User: Which surface does this nanobody cover on its target, a DUF2087 domain-containing protein from Arthrobacter terrae?

Target: MLTGIPRNAADRDEVLAHLVIRLFGTEDVLSEPEVNRLLSTVTADVPTLRRALVDFAFLRRDRDGSLYWRTA

Starting nanobody: QVQLQESGGGLVQAGGSLRLSCAASGTFFGNKIMGWYRQAPGKQREWVAGINFRGSAAYADFVKGRFTISRDNAKNTVFLQMNSLKPEDTAVYYCNRVESEDEDYVVPWGKGTQVTVSS

A model of the two together, with the target as the first chain:
Amino acid sequence: MLTGIPRNAADRDEVLAHLVIRLFGTEDVLSEPEVNRLLSTVTADVPTLRRALVDFAFLRRDRDGSLYWRTA
Amino acid sequence: QVQLQESGGGLVQAGGSLRLSCAASGTFFGNKIMGWYRQAPGKQREWVAGINFRGSAAYADFVKGRFTISRDNAKNTVFLQMNSLKPEDTAVYYCNRVESEDEDYVVPWGKGTQVTVSS
């Protein structure tokens, strides 16, 4: 269970990259509840982790936040 | 330039089924994620379902289990099979590309296709 996102950018990116590869398939599209369910297996603070994955470009989402996919 | 034309709507009794189609003309939809959306009178357009090039699909919670999105890439066509229809599914249904939140929108909406579900 992740207790926090590293403040150091290199460590943060390593953690986030590892998590995205572990939790999401490269060819998957997911609803926000499906993303939340997967993230809940590794953090108690799903909104913070989800925001970080989007902000640091490991996930993309549509304008409404309804649909998510991996960045490559 | 992509032009989108939705079809297959109509009037149906509650519990009934409809199959919607969306044909793209102009430029190829290729490997883009495609989506179905709907808009009821007095409400904002809302996402219903999405499907990527390889057939992976996701659904809004309100329609999961009743609707199935599919695509035929060779024909530039996306479908929505709607089963167990309810009066609250009454809306105009639209297809479009699903665009990332950080990109400019470039594909005009089509006219949509009316779905009306009577009680």

Advisor: It covers the target's loop from E27 to S31, strand residues R60, R61 and W69, and the loop from D62 to L67. CDR2 meets the first loop, while CDR3 lies along the arginines and W69. The structures are computed, and every verdict reflects a prediction about the interface, with no affinity measured.

Numbering is sequential along each chain. Substitutions are always in the binder, and their contact partners are the target's. Each trial is compared with the parent sequence, the best design so far.

User: Take F to S at position 53 in CDR2, with E to P at 99 and S to A at 100 in CDR3. F53 has no steady contact, E99 grazes R61 to R63 and W69, and S100 rests against W69.

Advisor: The predicted effect is positive, and this becomes the parent sequence. A100 keeps the W69 contact, S53 stays free and P99 only skims the target, while binder V98 loses W69. Alanine may suit the aromatic ring and proline may stiffen CDR3, but neither is tested alone.

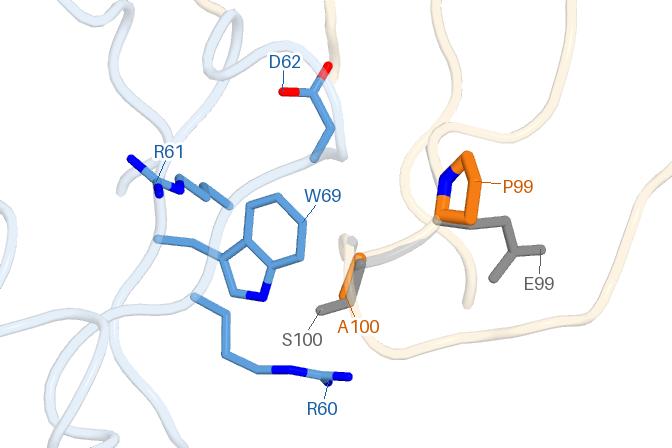
S to A at 100 and E to P at 99 near target R60, R61, D62 and W69, with old side chains gray, new ones orange and target residues blue. These views use one predicted model apiece and draw its polar contacts as dashes; the text follows the consensus of the predictions, so the two can differ.

User: What about S to D at 56 in CDR2 and V to A at 98? S56 hydrogen-bonds to the backbone of E27 and V29, and V98 contacts D62.

Advisor: That is a large predicted loss, with no reliable pose. Aspartate cannot donate serine's hydrogen bond and brings negative charge toward an acidic loop, though shrinking V98 could also matter.

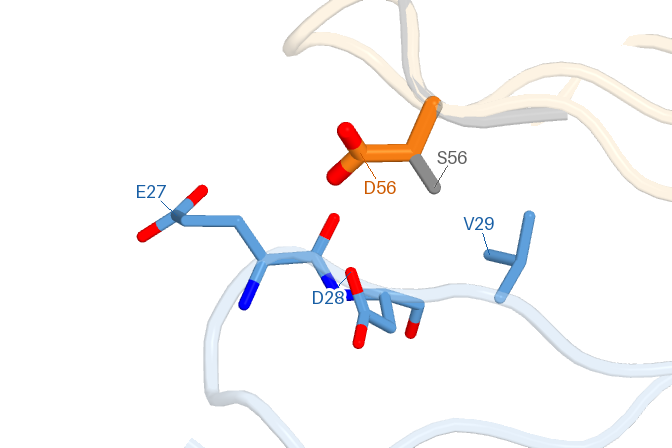
S to D at 56 near target E27, D28 and V29, overlaid on the parent's pose.

User: Suppose we try A to T at 58 in CDR2 and V to K at 98. A58 sits against V29 and L30, and V98 against D62.

Advisor: The calculation strongly disfavors the pair and cannot place the binder confidently. Threonine may crowd a snug hydrophobic spot, or lysine may fit poorly despite the nearby acid.

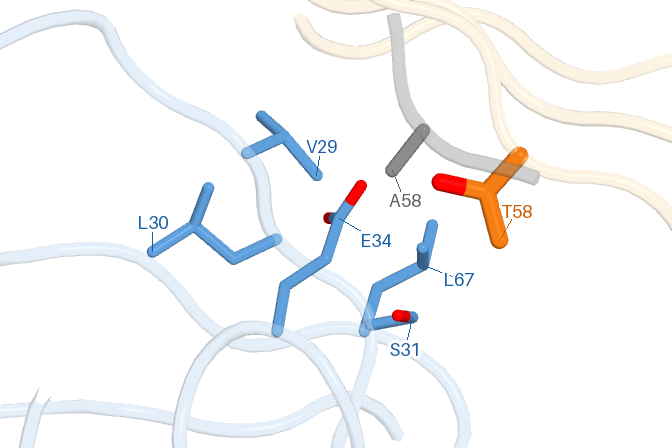
A to T at 58 beside target V29, L30 and S31.

User: Now F to D at 28 in CDR1, N to S at 52 in CDR2 and Y to E at 105 in CDR3. Only N52 has steady contacts, touching V29 and hydrogen-bonding to E27's backbone.

Advisor: This version is more likely to bind, by the model, and is carried forward. S52 keeps the hydrogen bond but leaves V29, which binder I33 now touches, and binder S56 gains target D28. The smaller serine may let the loops settle closer, although the other substitutions, still without steady contacts, could contribute.

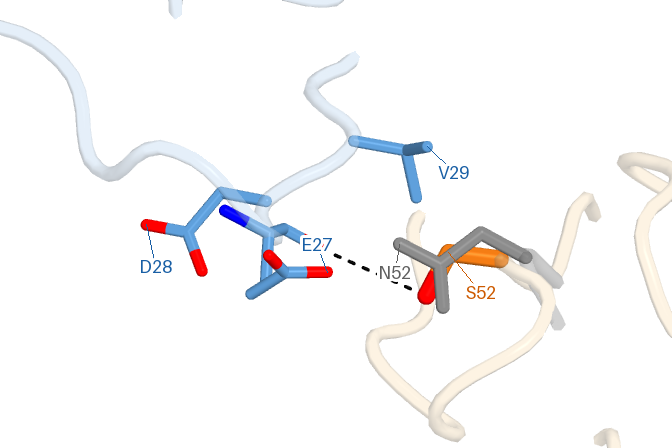
N to S at 52 beside target E27, D28 and V29.

User: How do G to L at 50, Y to N at 59 and E to Q at 103 fare? In CDR2, G50 brushes V29 and L67, and Y59 brushes S31. In CDR3, E103 forms a salt bridge with R60.

Advisor: They are strongly disfavored by the calculation, and the pose is uncertain. Leucine may need room that glycine leaves to the target, and glutamine removes a charge facing R60.

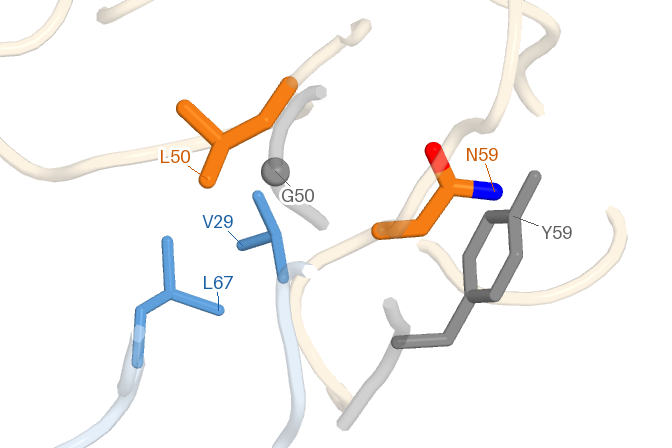
G to L at 50 and Y to N at 59, with target V29 and L67.

User: Consider A to G at 100, E to R at 101 and E to Y at 103. A100 touches W69 and E103 pairs with R60. E101 contacts R63 and holds R61 through both a salt bridge and a backbone hydrogen bond.

Advisor: The predicted loss is large, and no dependable pose emerges. Swapping acids for arginine and tyrosine plausibly spoils the match with this positive patch, while glycine removes the methyl against W69.

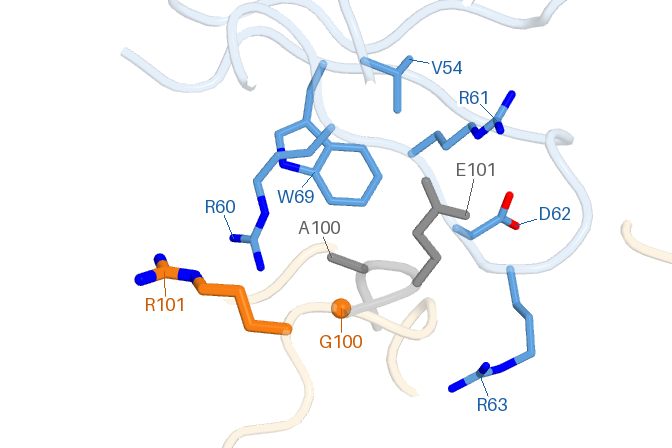
E to R at 101 and A to G at 100 near target R61, R63 and W69, overlaid on the parent's pose.

User: And S to M at 52 with E to Y at 101? S52 bonds to E27's backbone, and E101 engages R61 and R63.

Advisor: By the model, this is far less likely to bind. M52 trades the hydrogen bond for contact with V29, which binder I33 loses. Y101 keeps the backbone bond and both arginine contacts, but not the salt bridge. Nonpolar contact apparently cannot replace the lost polar interactions.

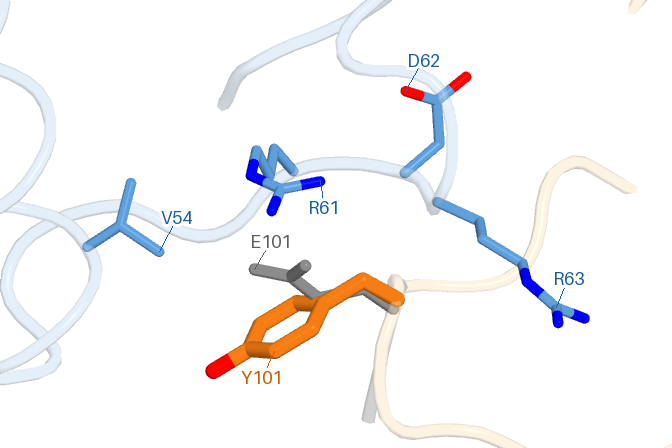
E to Y at 101 beside target R61, D62 and R63.

User: What happens with G to Y at 50, S to Y at 52 and D to Y at 102? G50 skims V29 and L67, S52 bonds to E27, and D102 forms a salt bridge with R60.

Advisor: The predicted effect is strongly negative, leaving the placement unresolved. Two rings may overfill the space under CDR2, and the third removes an acid from R60.

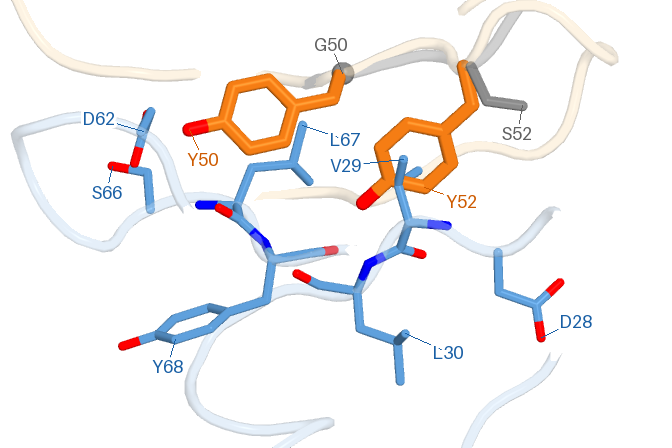
S to Y at 52 and G to Y at 50 near target V29, L30 and L67, overlaid on the parent's pose.

User: Take G to S at 50, S to A at 52 and V to I at 98. The old residues brush V29 and L67, bond to E27 and touch D62, respectively.

Advisor: Even these modest changes bring a large predicted loss and no trustworthy pose. Alanine lacks the bonding hydroxyl, and added bulk at 50 or 98 may disturb a close fit.

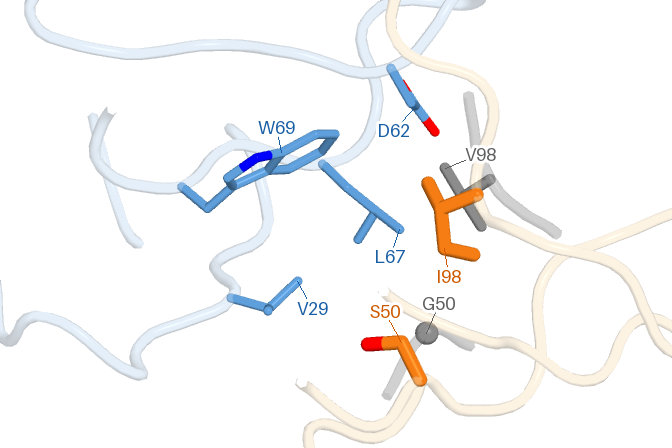
V to I at 98 and G to S at 50 near target V29, D62, L67 and W69.

User: What of V to F at 98, A to M at 100 and E to G at 101? These contact D62, W69, and R61 with R63, respectively.

Advisor: The calculation heavily disfavors them and gives no firm pose. Larger side chains could push CDR3 off the surface, while glycine gives up the R61 salt bridge.

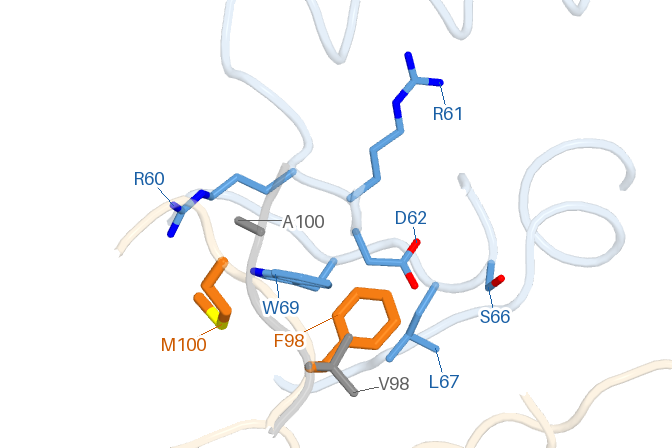
A to M at 100 and V to F at 98 near target D62, L67 and W69, overlaid on the parent's pose.

User: Try D to W at 102 and E to W at 103. Both acids pair with R60.

Advisor: Binding becomes much less likely, by the model, with the binder's position in doubt. Tryptophan can stack against arginine, but here that seems a poor replacement for opposite charge.

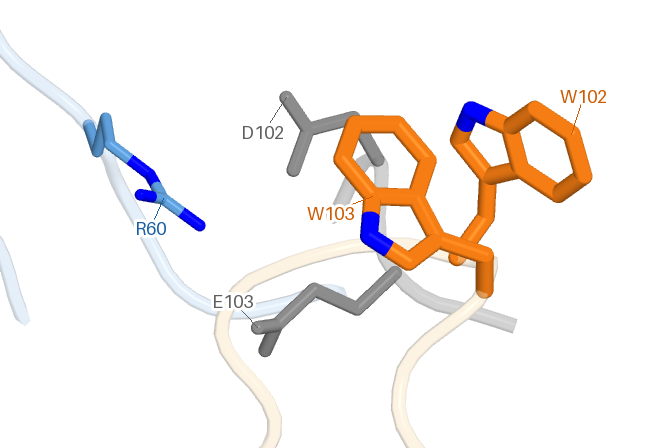
E to W at 103 and D to W at 102 beside target R60.

User: How about G to Q at 50 and D to E at 102? G50 lightly touches V29 and L67, and D102 pairs with R60.

Advisor: A large predicted loss follows, without a credible pose. Since the charge is preserved, crowding at 50 is a plausible cause, though glutamate's extra length could also misalign the salt bridge.

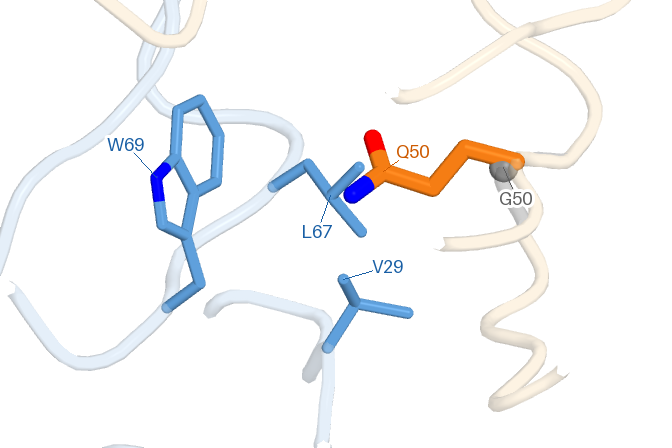
G to Q at 50 near target V29, L67 and W69, overlaid on the parent's pose.

User: Now Y to M at 59, D to L at 102 and E to D at 103. Y59 grazes S31, and both acids pair with R60.

Advisor: The effect is predicted to be strongly negative. M59 still grazes S31, L102 has no steady partner and D103 only brushes R63. Binder V98 regains W69 and P99 gains a backbone bond to R63, while E101 loses R63. Losing both R60 salt bridges probably outweighs the additions.

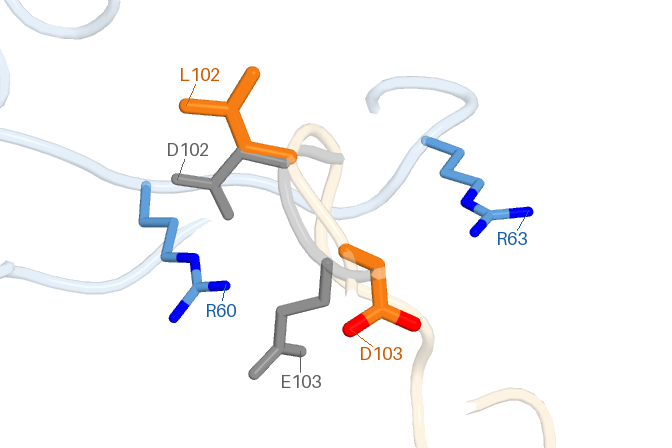
E to D at 103 and D to L at 102 near target R60 and R63.

User: What about S to G at 52 and R to Y at 54 in CDR2? S52 bonds to E27's backbone, and R54 lies against E27 in a salt bridge.

Advisor: The prediction is essentially unchanged, so the parent sequence stays. G52 merely skims V29, and Y54 still rests on E27. Neither polar interaction seems indispensable, unless the substitutions offset each other.

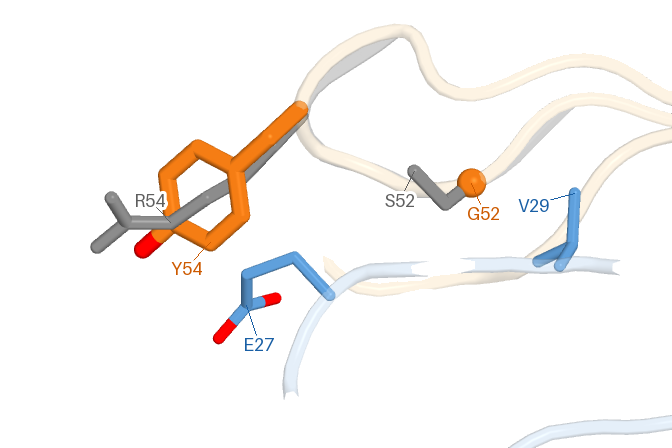
R to Y at 54 and S to G at 52 beside target E27 and V29.

User: Consider R to P at 54 and P to K at 99. R54 pairs with E27, while P99 grazes R61 to R63 and W69.

Advisor: The calculation favors this pair, making it the parent sequence. P54 touches E27 without a salt bridge, and K99 remains peripheral. Binder V98 regains W69, while E103 loses its salt bridge to R60. Proline might steady the CDR2 turn, but the contacts offer no clear explanation.

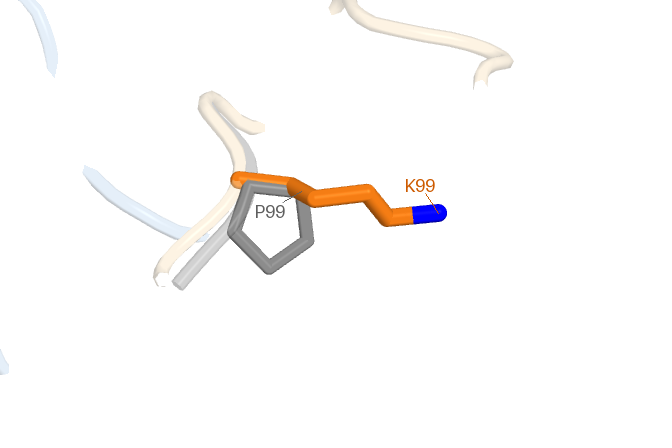
P to K at 99, with no target residue close enough to draw.

User: Take I to V at 33 in CDR1, S to E at 56 and A to V at 58. I33 touches V29 and W69, S56 touches D28 and bonds to V29's backbone, and A58 meets V29 and L30.

Advisor: This is much less likely to bind, by the model, and its pose is unreliable. All three reshape the fit around V29, and glutamate may also be repelled by the acidic loop.

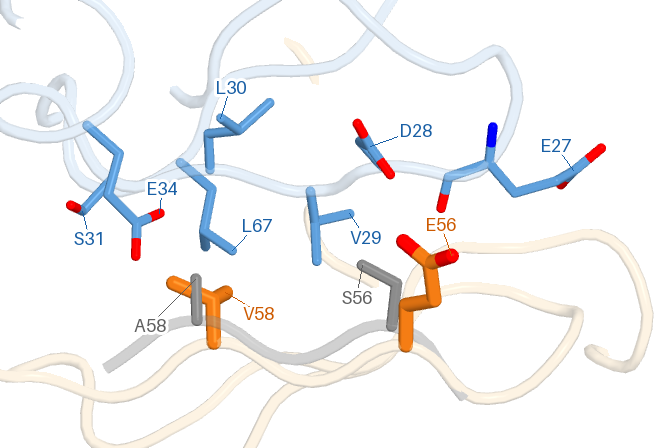
A to V at 58 and S to E at 56 along target E27 to S31.

User: And A to K at 57 in CDR2, Y to D at 59 and A to L at 100? A57 brushes V29, Y59 brushes S31, and A100 nestles against R60 and W69.

Advisor: The outcome is a large predicted loss, with no settled pose. Leucine may be too big beside W69, although the new CDR2 charges could share responsibility.

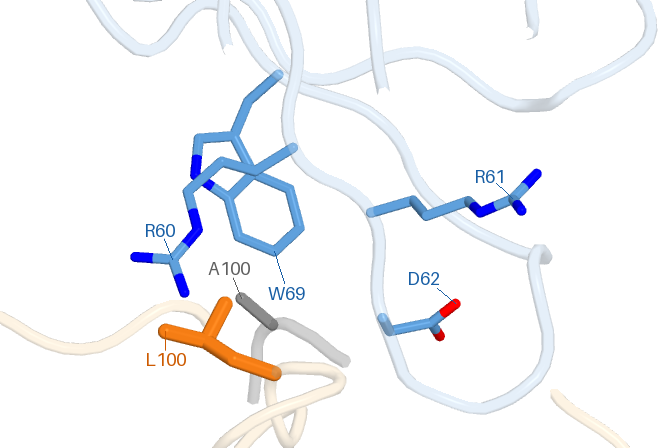
A to L at 100 near target R60, R61, D62 and W69.

User: Suppose S to A at 56, A to D at 58 and D to G at 102. S56 contacts D28 and V29, A58 contacts V29 and L30, and D102 pairs with R60.

Advisor: These are strongly disfavored by the calculation, which finds no convincing arrangement. They remove a bonding hydroxyl, put charge against hydrophobic residues and delete R60's partner, any of which could hurt.

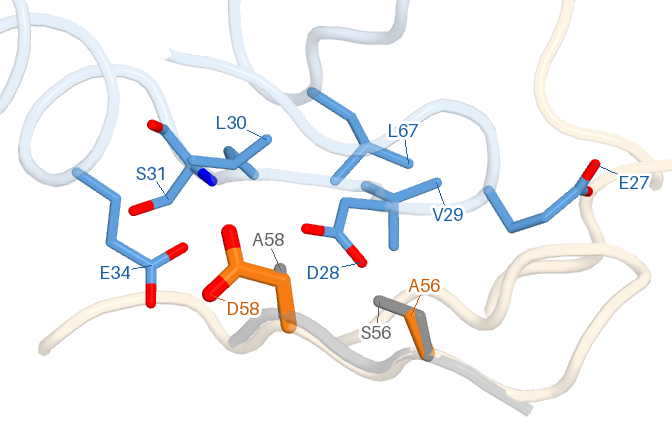
A to D at 58 and S to A at 56 along target E27 to S31, overlaid on the parent's pose.

User: What about S to K at 52, Y to T at 59 and E to Q at 103? S52 bonds to E27's backbone, Y59 grazes S31, and E103 rests on R60.

Advisor: The predicted effect is negative. K52 touches V29 and forms a salt bridge with E27, T59 still grazes S31, and Q103 only skims R60 and R63. Binder S56 gains a bond to E27's backbone but loses D28, while I33 loses V29 and P54 loses E27. Lysine's bulk may displace its neighbors, offsetting the new salt bridge.

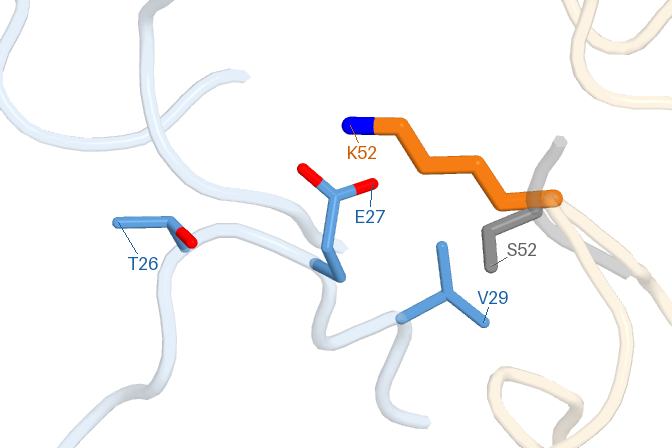
S to K at 52 beside target T26, E27 and V29.

User: Which design comes out best overall?

Advisor: The parent sequence carrying D28, S52, S53, P54, K99, A100 and E105 has a confidently modelled interface and is far more likely to bind than the start, by the model.

Its sequence: QVQLQESGGGLVQAGGSLRLSCAASGTDFGNKIMGWYRQAPGKQREWVAGISSPGSAAYADFVKGRFTISRDNAKNTVFLQMNSLKPEDTAVYYCNRVKAEDEDEVVPWGKGTQVTVSS

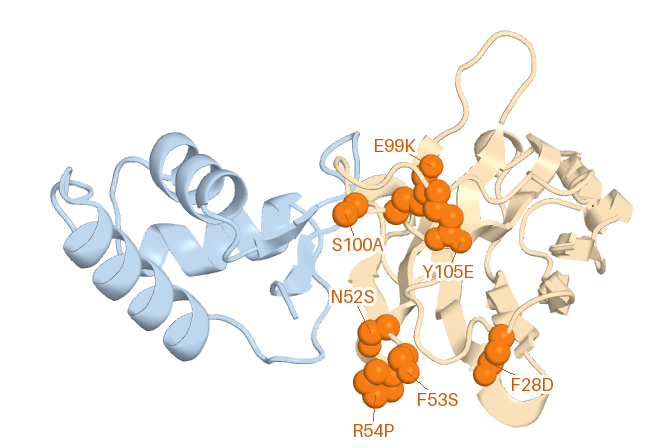
The final complex, with the target pale blue, the binder pale orange and side chains differing from the start as orange spheres.

User: So what does this target want from a binder?

Advisor: The predictions favor acids facing its arginines: binder E101 at R61, where the backbones also bond, and D102 at R60. E103 can give up its salt bridge, as can position 54.

Along the target's E27 to L30 loop, they favor small binder residues: G50, A58, and serines at 52 and 56 that bond to the backbone, although glycine at 52 is tolerated alongside Y54. Binder I33, W47, V98 and A100 supply nonpolar contact across target V29, L67 and W69, with W47 in the framework never varied.

Since substitutions always come in groups, these preferences are inferences. The predictions argue against added bulk at binder positions 50, 52, 58, 98 and 100, acids at 56 or 58, and removing the negative charge at 101 or 102.